The target is an XRE family transcriptional regulator from Kineococcus, possibly a single domain of it: MDDTGNEGFAARLARELRAARLQAHLSTAALAAATGVSRGAVLKVESGTTQPSAALLGRLCGPLGLTLSSLFARVEGPERQDERVVRAAQAPVWTDPATGYRRRSLSPAGEDLELTEIELPAGSAVTYPAAAYARIHQQVWVLEGVLALTEGATEHLLGAGDCLALGPAADCTFRGHGDGPARYLVVTAPA

The starting design is a 64-residue minibinder: SSYINYRKIELQEAIIMAKEIRKKLKERKAKSEDDEAEQEALQEAIDELDDLIEQLEEMLEELQ

Modelled complex:
Amino acid sequence: MDDTGNEGFAARLARELRAARLQAHLSTAALAAATGVSRGAVLKVESGTTQPSAALLGRLCGPLGLTLSSLFARVEGPERQDERVVRAAQAPVWTDPATGYRRRSLSPAGEDLELTEIELPAGSAVTYPAAAYARIHQQVWVLEGVLALTEGATEHLLGAGDCLALGPAADCTFRGHGDGPARYLVVTAPA
Amino acid sequence: SSYINYRKIELQEAIIMAKEIRKKLKERKAKSEDDEAEQEALQEAIDELDDLIEQLEEMLEELQ
């Protein structure tokens, strides 16, 4: 008898990781090979009897097409559909103190579509490897300022109102261009 | 020009999500005062999230 209120967090993680592995058509041996984690460790995590370290979870996520954030969102599950409004004052905000780079998480937890508002200071940049775009679709909509986005070998210069749908996975560099910060929305969905 | 390490972004997003889940579990625990089994299960899940959040915060600090 399934009782979601009595299931530990480790057991929920195990279930979601196994589901993601099966969805990716990977054996436990194939996942172990892709991550450098032993097959015994994969089996132990999937047993749900011990809580895996954050580091181990991070290694497992890449080949599964997950981030740690998306894995945790799956653990919350569909029972949270009733909370569909995120109020602006309650949206989580993170600012990198070293650079002033700012992220605001706009979407309710557990939604397939994830909206993030970013403020990237002029002259600042962040590069994501191609692997970060595996198994997702992403669009970038500039709200204010100018964003220089290098997608593989192609550079896009995006001003206010412009939207780019990213193509196949490639290294991407986001750079604040111009005199002030670039403020933009990132929309991410499962591929 | 200054660079933001994307791994800091990944860790911070994971921390935000784990904290949101923990907040929801605490709210459920507060509403389940008449069910001791549910209270214990929810507290155990909260404790597991606390441990994961601590680990993630340590990993983030090592990048700074």

The binder's opening loop and the start of its first helix lie against target strands bearing Trp94, Tyr101, Arg103 and Ala125. The rest of that helix and the second helix meet a helical surface around the target's Phe9, Ala54 and Phe72. All structures and binding effects here are computed estimates, untested by experiment. Each candidate is compared with the reference, the best design so far.

Is the predicted effect on affinity of isoleucine 4 to glutamate with alanine 14 to lysine positive, negative, or null?

Result: Strongly negative. The candidate cannot be placed reliably on the target. In the reference, Ile4 nestles against the target's Thr99, Tyr101 and Val126, and Ala14 against its Leu68 and Phe72. Both substitutions bring charge to largely nonpolar patches, so either could be responsible.

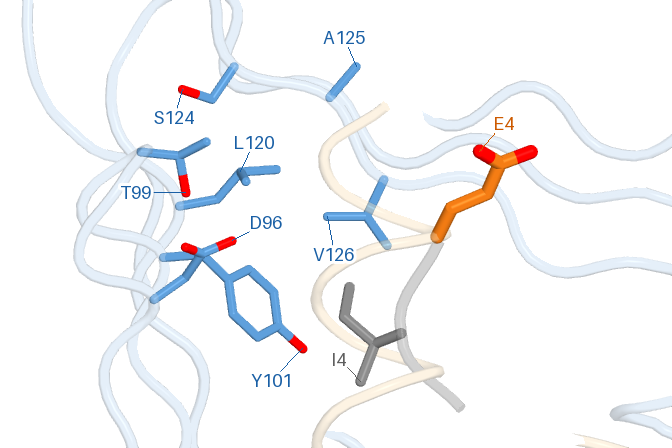
Isoleucine 4 to glutamate near target Thr99, Tyr101 and Val126, with the old side chain gray, the new one orange and target residues blue. The close-ups each come from a single predicted structure, whose polar contacts are dashed; only those that persist from model to model count as bonds in the text.

Is the glutamate 48 to isoleucine candidate predicted to be a poorer binder than the reference?

Result: No, a better one, and it becomes the reference. Glu48, in the second helix, hydrogen-bonds to the target's backbone at Phe9 and Ala10. Isoleucine gives up those bonds but still touches target Phe9 and Gln51, probably suiting the aromatic ring better than a partly buried charge does. Binder Arg28 also loses an unfavorable approach to target Arg12.

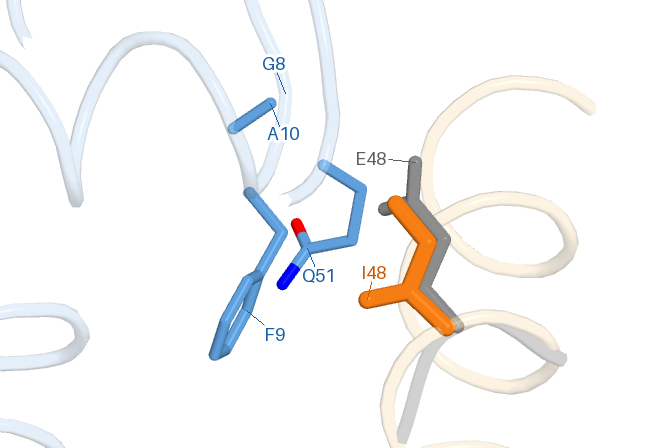
Glutamate 48 to isoleucine beside target Phe9, Ala10 and Gln51.

Any predicted binding penalty from alanine 14 to asparagine?

Result: Yes, a penalty. Asparagine keeps the contact with target Leu68 and hydrogen-bonds to the backbone of Ser69, but loses Phe72. Binder Leu52 and Leu56 also part from target Phe9 and Phe72, respectively. The larger polar group seems to disturb a close nonpolar fit.

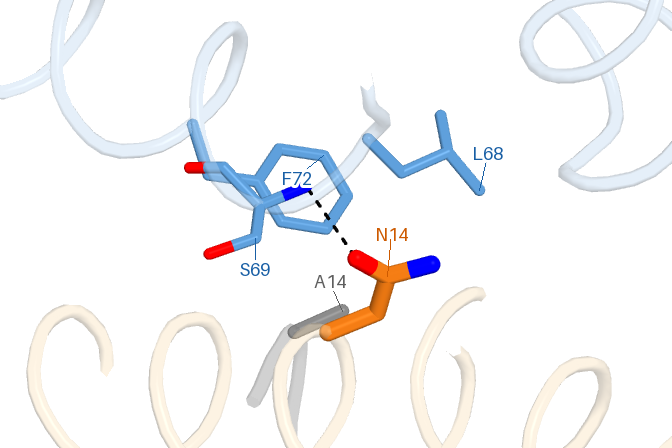
Alanine 14 to asparagine beside target Leu68, Ser69 and Phe72.

Verdict on tyrosine 3 to threonine with isoleucine 4 to leucine?

Result: Predicted to be neutral. Tyr3 rests on target Ala125 and Val126, whereas threonine only grazes Ala125. Leu4 trades target Thr99 for Asp96 while keeping Tyr101 and the backbone hydrogen bond to Ala125, which may be what this loop chiefly needs.

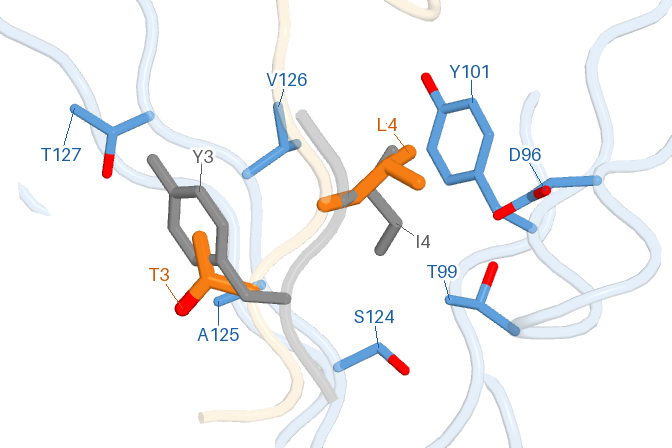
Tyrosine 3 to threonine and isoleucine 4 to leucine near target Tyr101, Ala125 and Val126.

Say we engineer serine 1 to leucine into the binder. Predicted gain, loss, or no real change in binding?

Result: No real change. Serine brushes target Gly123 and Arg175, and leucine settles against Gly123. A contact at the chain's presumably mobile tip seems worth little.

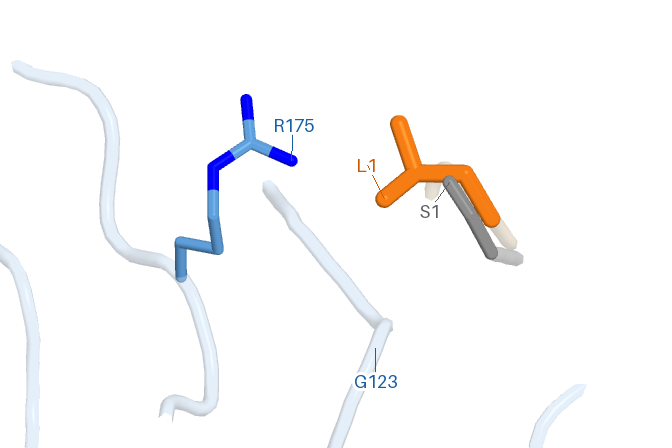
Serine 1 to leucine near target Gly123 and Arg175.

Is the computed effect of glutamate 44 to aspartate on affinity positive, negative, or null?

Result: Null. Neither side chain at this second-helix position makes lasting contact with the target, and the charge is unchanged.

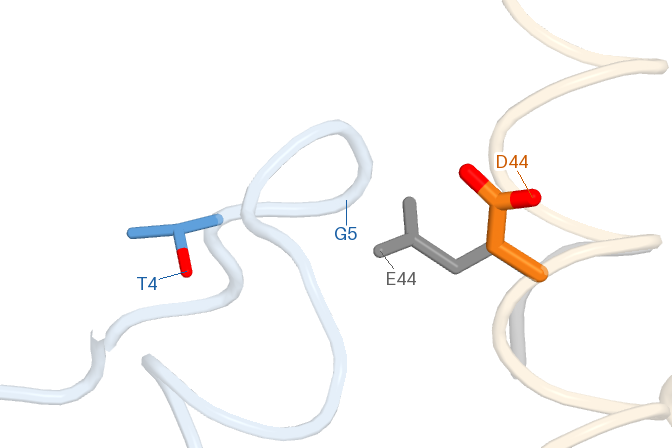
Glutamate 44 to aspartate, shown with target Thr4 and Gly5.

Is a candidate with methionine 17 to arginine and glutamate 44 to aspartate expected to bind more poorly than the reference?

Result: No, about equally well. Arg17, in the first helix, retains methionine's contacts with target Ser69, Phe72, Ala73 and Ala109, plausibly through the nonpolar stem of its side chain. Asp44 again stays clear of the target.

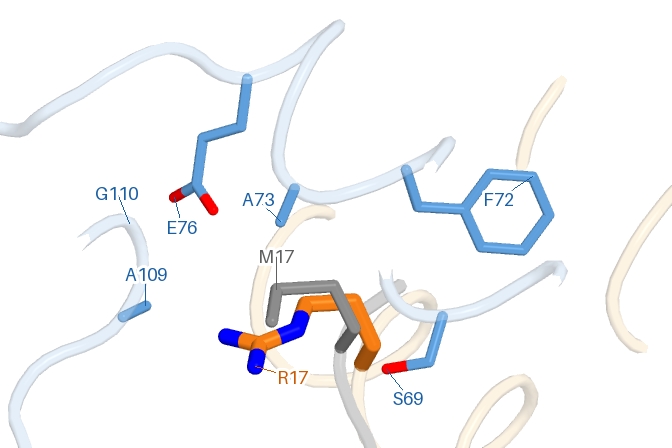
Methionine 17 to arginine among target Ser69, Phe72, Ala73 and Ala109.

Any modeled binding penalty from arginine 28 to threonine?

Result: None, and no bonus either. In the current reference, this first-helix arginine has no persistent partner on the target, and threonine finds none.

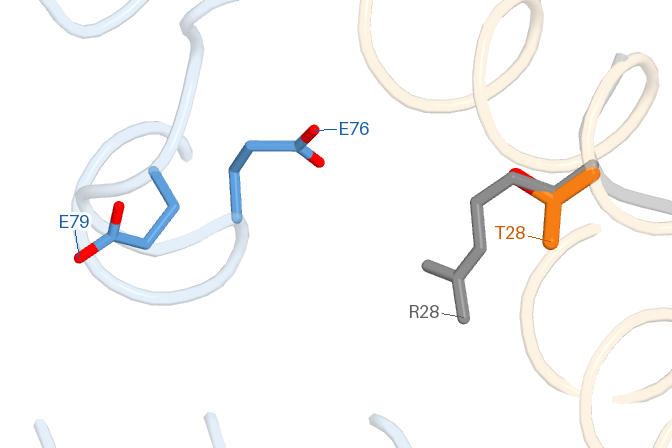
Arginine 28 to threonine, shown with target Glu76 and Glu79.

Verdict on alanine 18 to phenylalanine?

Result: Detrimental, by prediction. Both side chains touch target Phe72 from the first helix, but with the ring present, binder Met17 and Leu56 lose Phe72 and Leu52 loses target Phe9. The added bulk probably props the surfaces apart.

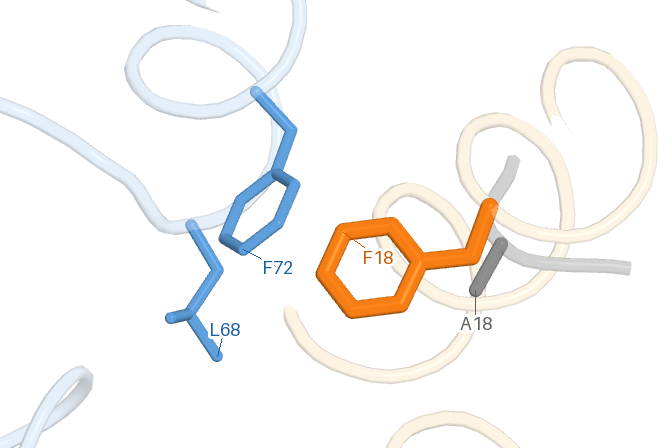
Alanine 18 to phenylalanine beside target Leu68 and Phe72.

Say we introduce isoleucine 48 to serine and glutamine 55 to tryptophan. Expected gain, loss, or no real change in binding?

Result: A large loss, with no dependable bound arrangement. Serine removes much of the nonpolar surface facing target Phe9. Tryptophan replaces a glutamine that fits against target Ser53 and Ala54 and hydrogen-bonds to the latter's backbone. Either could undermine the second helix's hold.

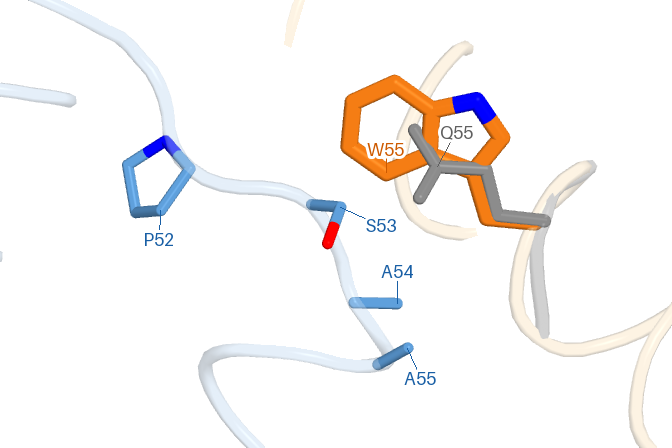
Glutamine 55 to tryptophan near target Ser53 and Ala54, with the candidate laid onto the earlier design's pose.

Is the predicted effect on affinity of methionine 17 to aspartate with alanine 18 to leucine positive, negative, or null?

Result: Negative. Short, charged Asp17 keeps only target Ser69, losing Phe72, Ala73 and Ala109. Leu18 still touches Phe72, but binder Leu56 loses it, as happens with phenylalanine at 18. Lost reach and crowding may both contribute.

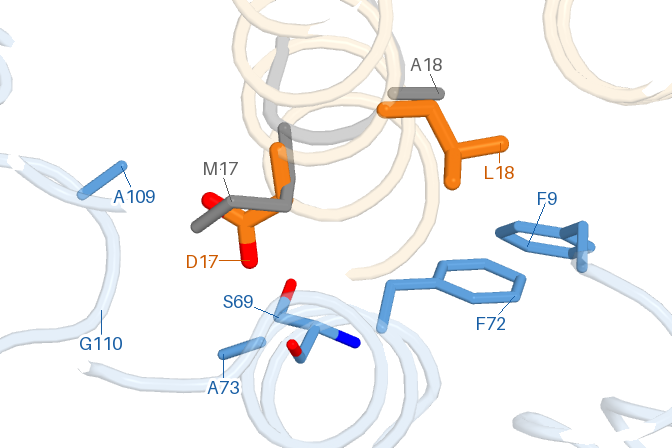
Methionine 17 to aspartate and alanine 18 to leucine near target Ser69, Phe72 and Ala73.

Is a candidate with serine 2 to asparagine and isoleucine 9 to leucine modeled as a poorer binder than the reference?

Result: Yes, a poorer binder. Asn2 keeps the backbone hydrogen bond to target Ala125 and adds one to Gly123. Leu9, in the first helix, retains target Trp94 and Tyr101 but exchanges Arg103 and Tyr128 for Val126. Isoleucine's shape may fit better, though the substitutions cannot be judged separately.

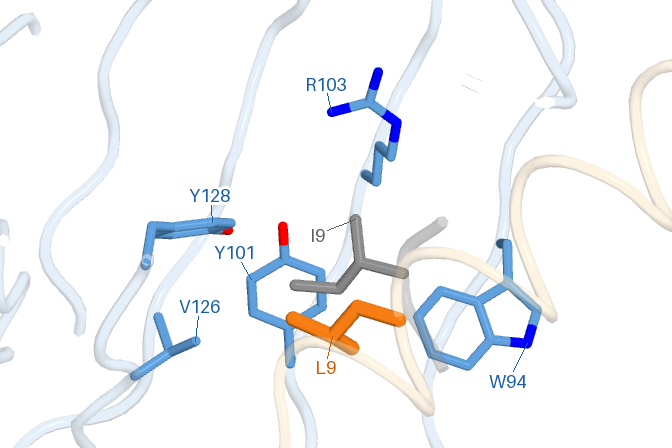
Isoleucine 9 to leucine among target Trp94, Tyr101, Arg103, Val126 and Tyr128.

Any predicted binding penalty from tyrosine 3 to leucine with isoleucine 21 to histidine?

Result: Yes, a penalty. Leu3 only skims target Ala125. His21, in the first helix, keeps target Glu76 but leaves Phe72 for Phe9 and Val75. Since the earlier candidate with threonine at 3 tolerates similar losses in the loop, the more polar histidine is the likelier cause, though it is not tested alone.

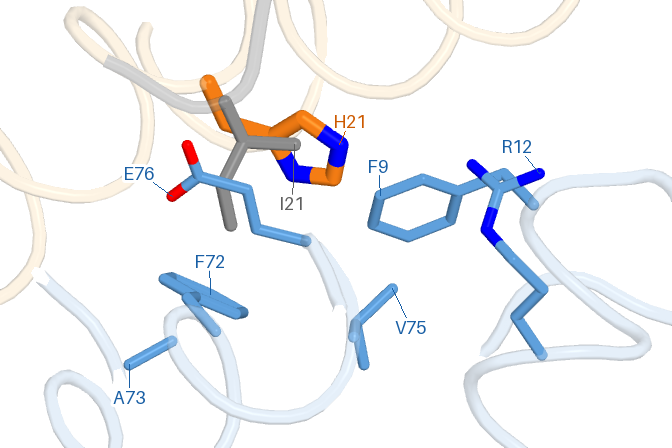
Isoleucine 21 to histidine among target Phe9, Phe72, Val75 and Glu76.

Verdict on tyrosine 6 to histidine with alanine 18 to lysine?

Result: Predicted to be severely detrimental, leaving the binder's position uncertain. In the reference, Tyr6 lies against target Tyr128 and Pro129, for which histidine offers a smaller, more polar ring. Lysine brings both bulk and charge to the spot facing target Phe72. Their shares of the loss are unknown.

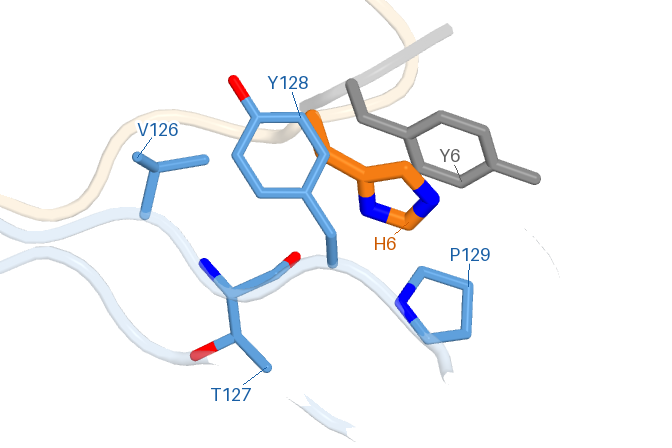
Tyrosine 6 to histidine beside target Tyr128 and Pro129.

Say we build in isoleucine 16 to tyrosine and alanine 45 to tryptophan. Predicted gain, loss, or no real change in binding?

Result: Gain, and this candidate becomes the reference. Ile16, in the first helix, touches target Pro92, and tyrosine extends to Ser105 and Ala109 as well. Ala45, in the second helix, hardly reaches target Phe9, whereas tryptophan spreads across Gly8, Phe9, Arg12 and Val75 and hydrogen-bonds to the backbone of Glu7. Both rings appear to fill unused space, but neither can be credited alone.

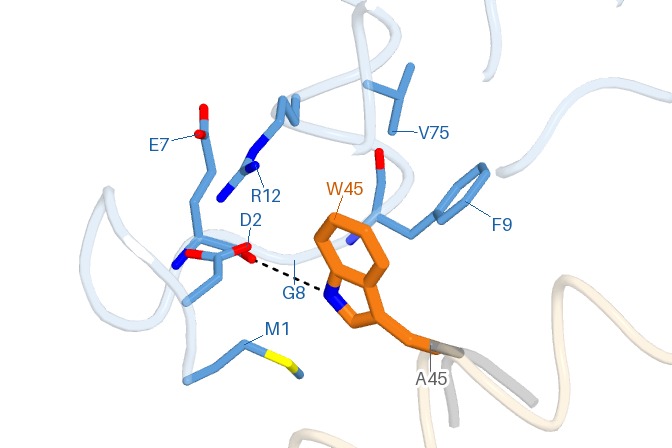
Alanine 45 to tryptophan among target Glu7, Gly8, Phe9, Arg12 and Val75.

The best design overall carries glutamate 48 to isoleucine, isoleucine 16 to tyrosine and alanine 45 to tryptophan. It has a confidently modeled interface and is predicted to bind far better than the starting design: SSYINYRKIELQEAIYMAKEIRKKLKERKAKSEDDEAEQEALQEWIDILDDLIEQLEEMLEELQ

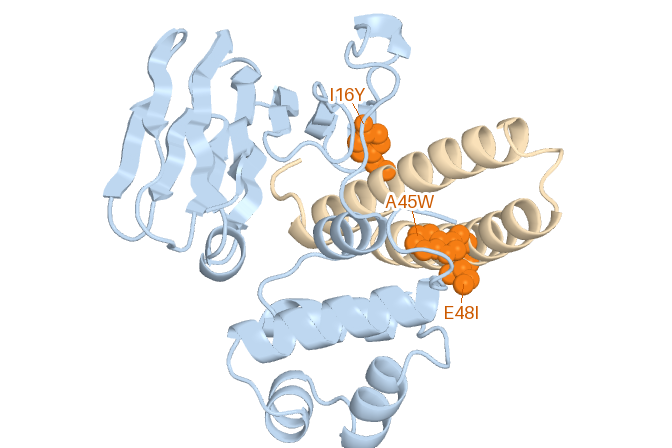
The final complex, with the target pale blue, the binder pale orange and the side chains that differ from the start as orange spheres.

The predictions favor a close nonpolar fit around target Phe9 and Phe72, supplied by binder Ile21, Ile48, Leu49, Leu52 and Leu56. They favor small alanines at binder positions 14 and 18, a long side chain such as methionine or arginine at 17, and, as a pair, aromatic rings at 16 and 45.

Along the target's strands, the favored binder keeps isoleucine or leucine at 4, Tyr6, Ile9 and backbone hydrogen bonds to target Ala125. Its Lys8 and Glu13 form salt bridges with target Asp96 and Arg103, though these go untested. On the second helix, it keeps Gln55 against target Ala54.

Binder positions 1, 28 and 44 appear indifferent to the substitutions tried. The predictions argue against bulk or polarity at 14 and 18 and, less certainly because the substitutions come in pairs, against charge at 4, aspartate at 17, histidine at 6 or 21, serine at 48 and tryptophan at 55.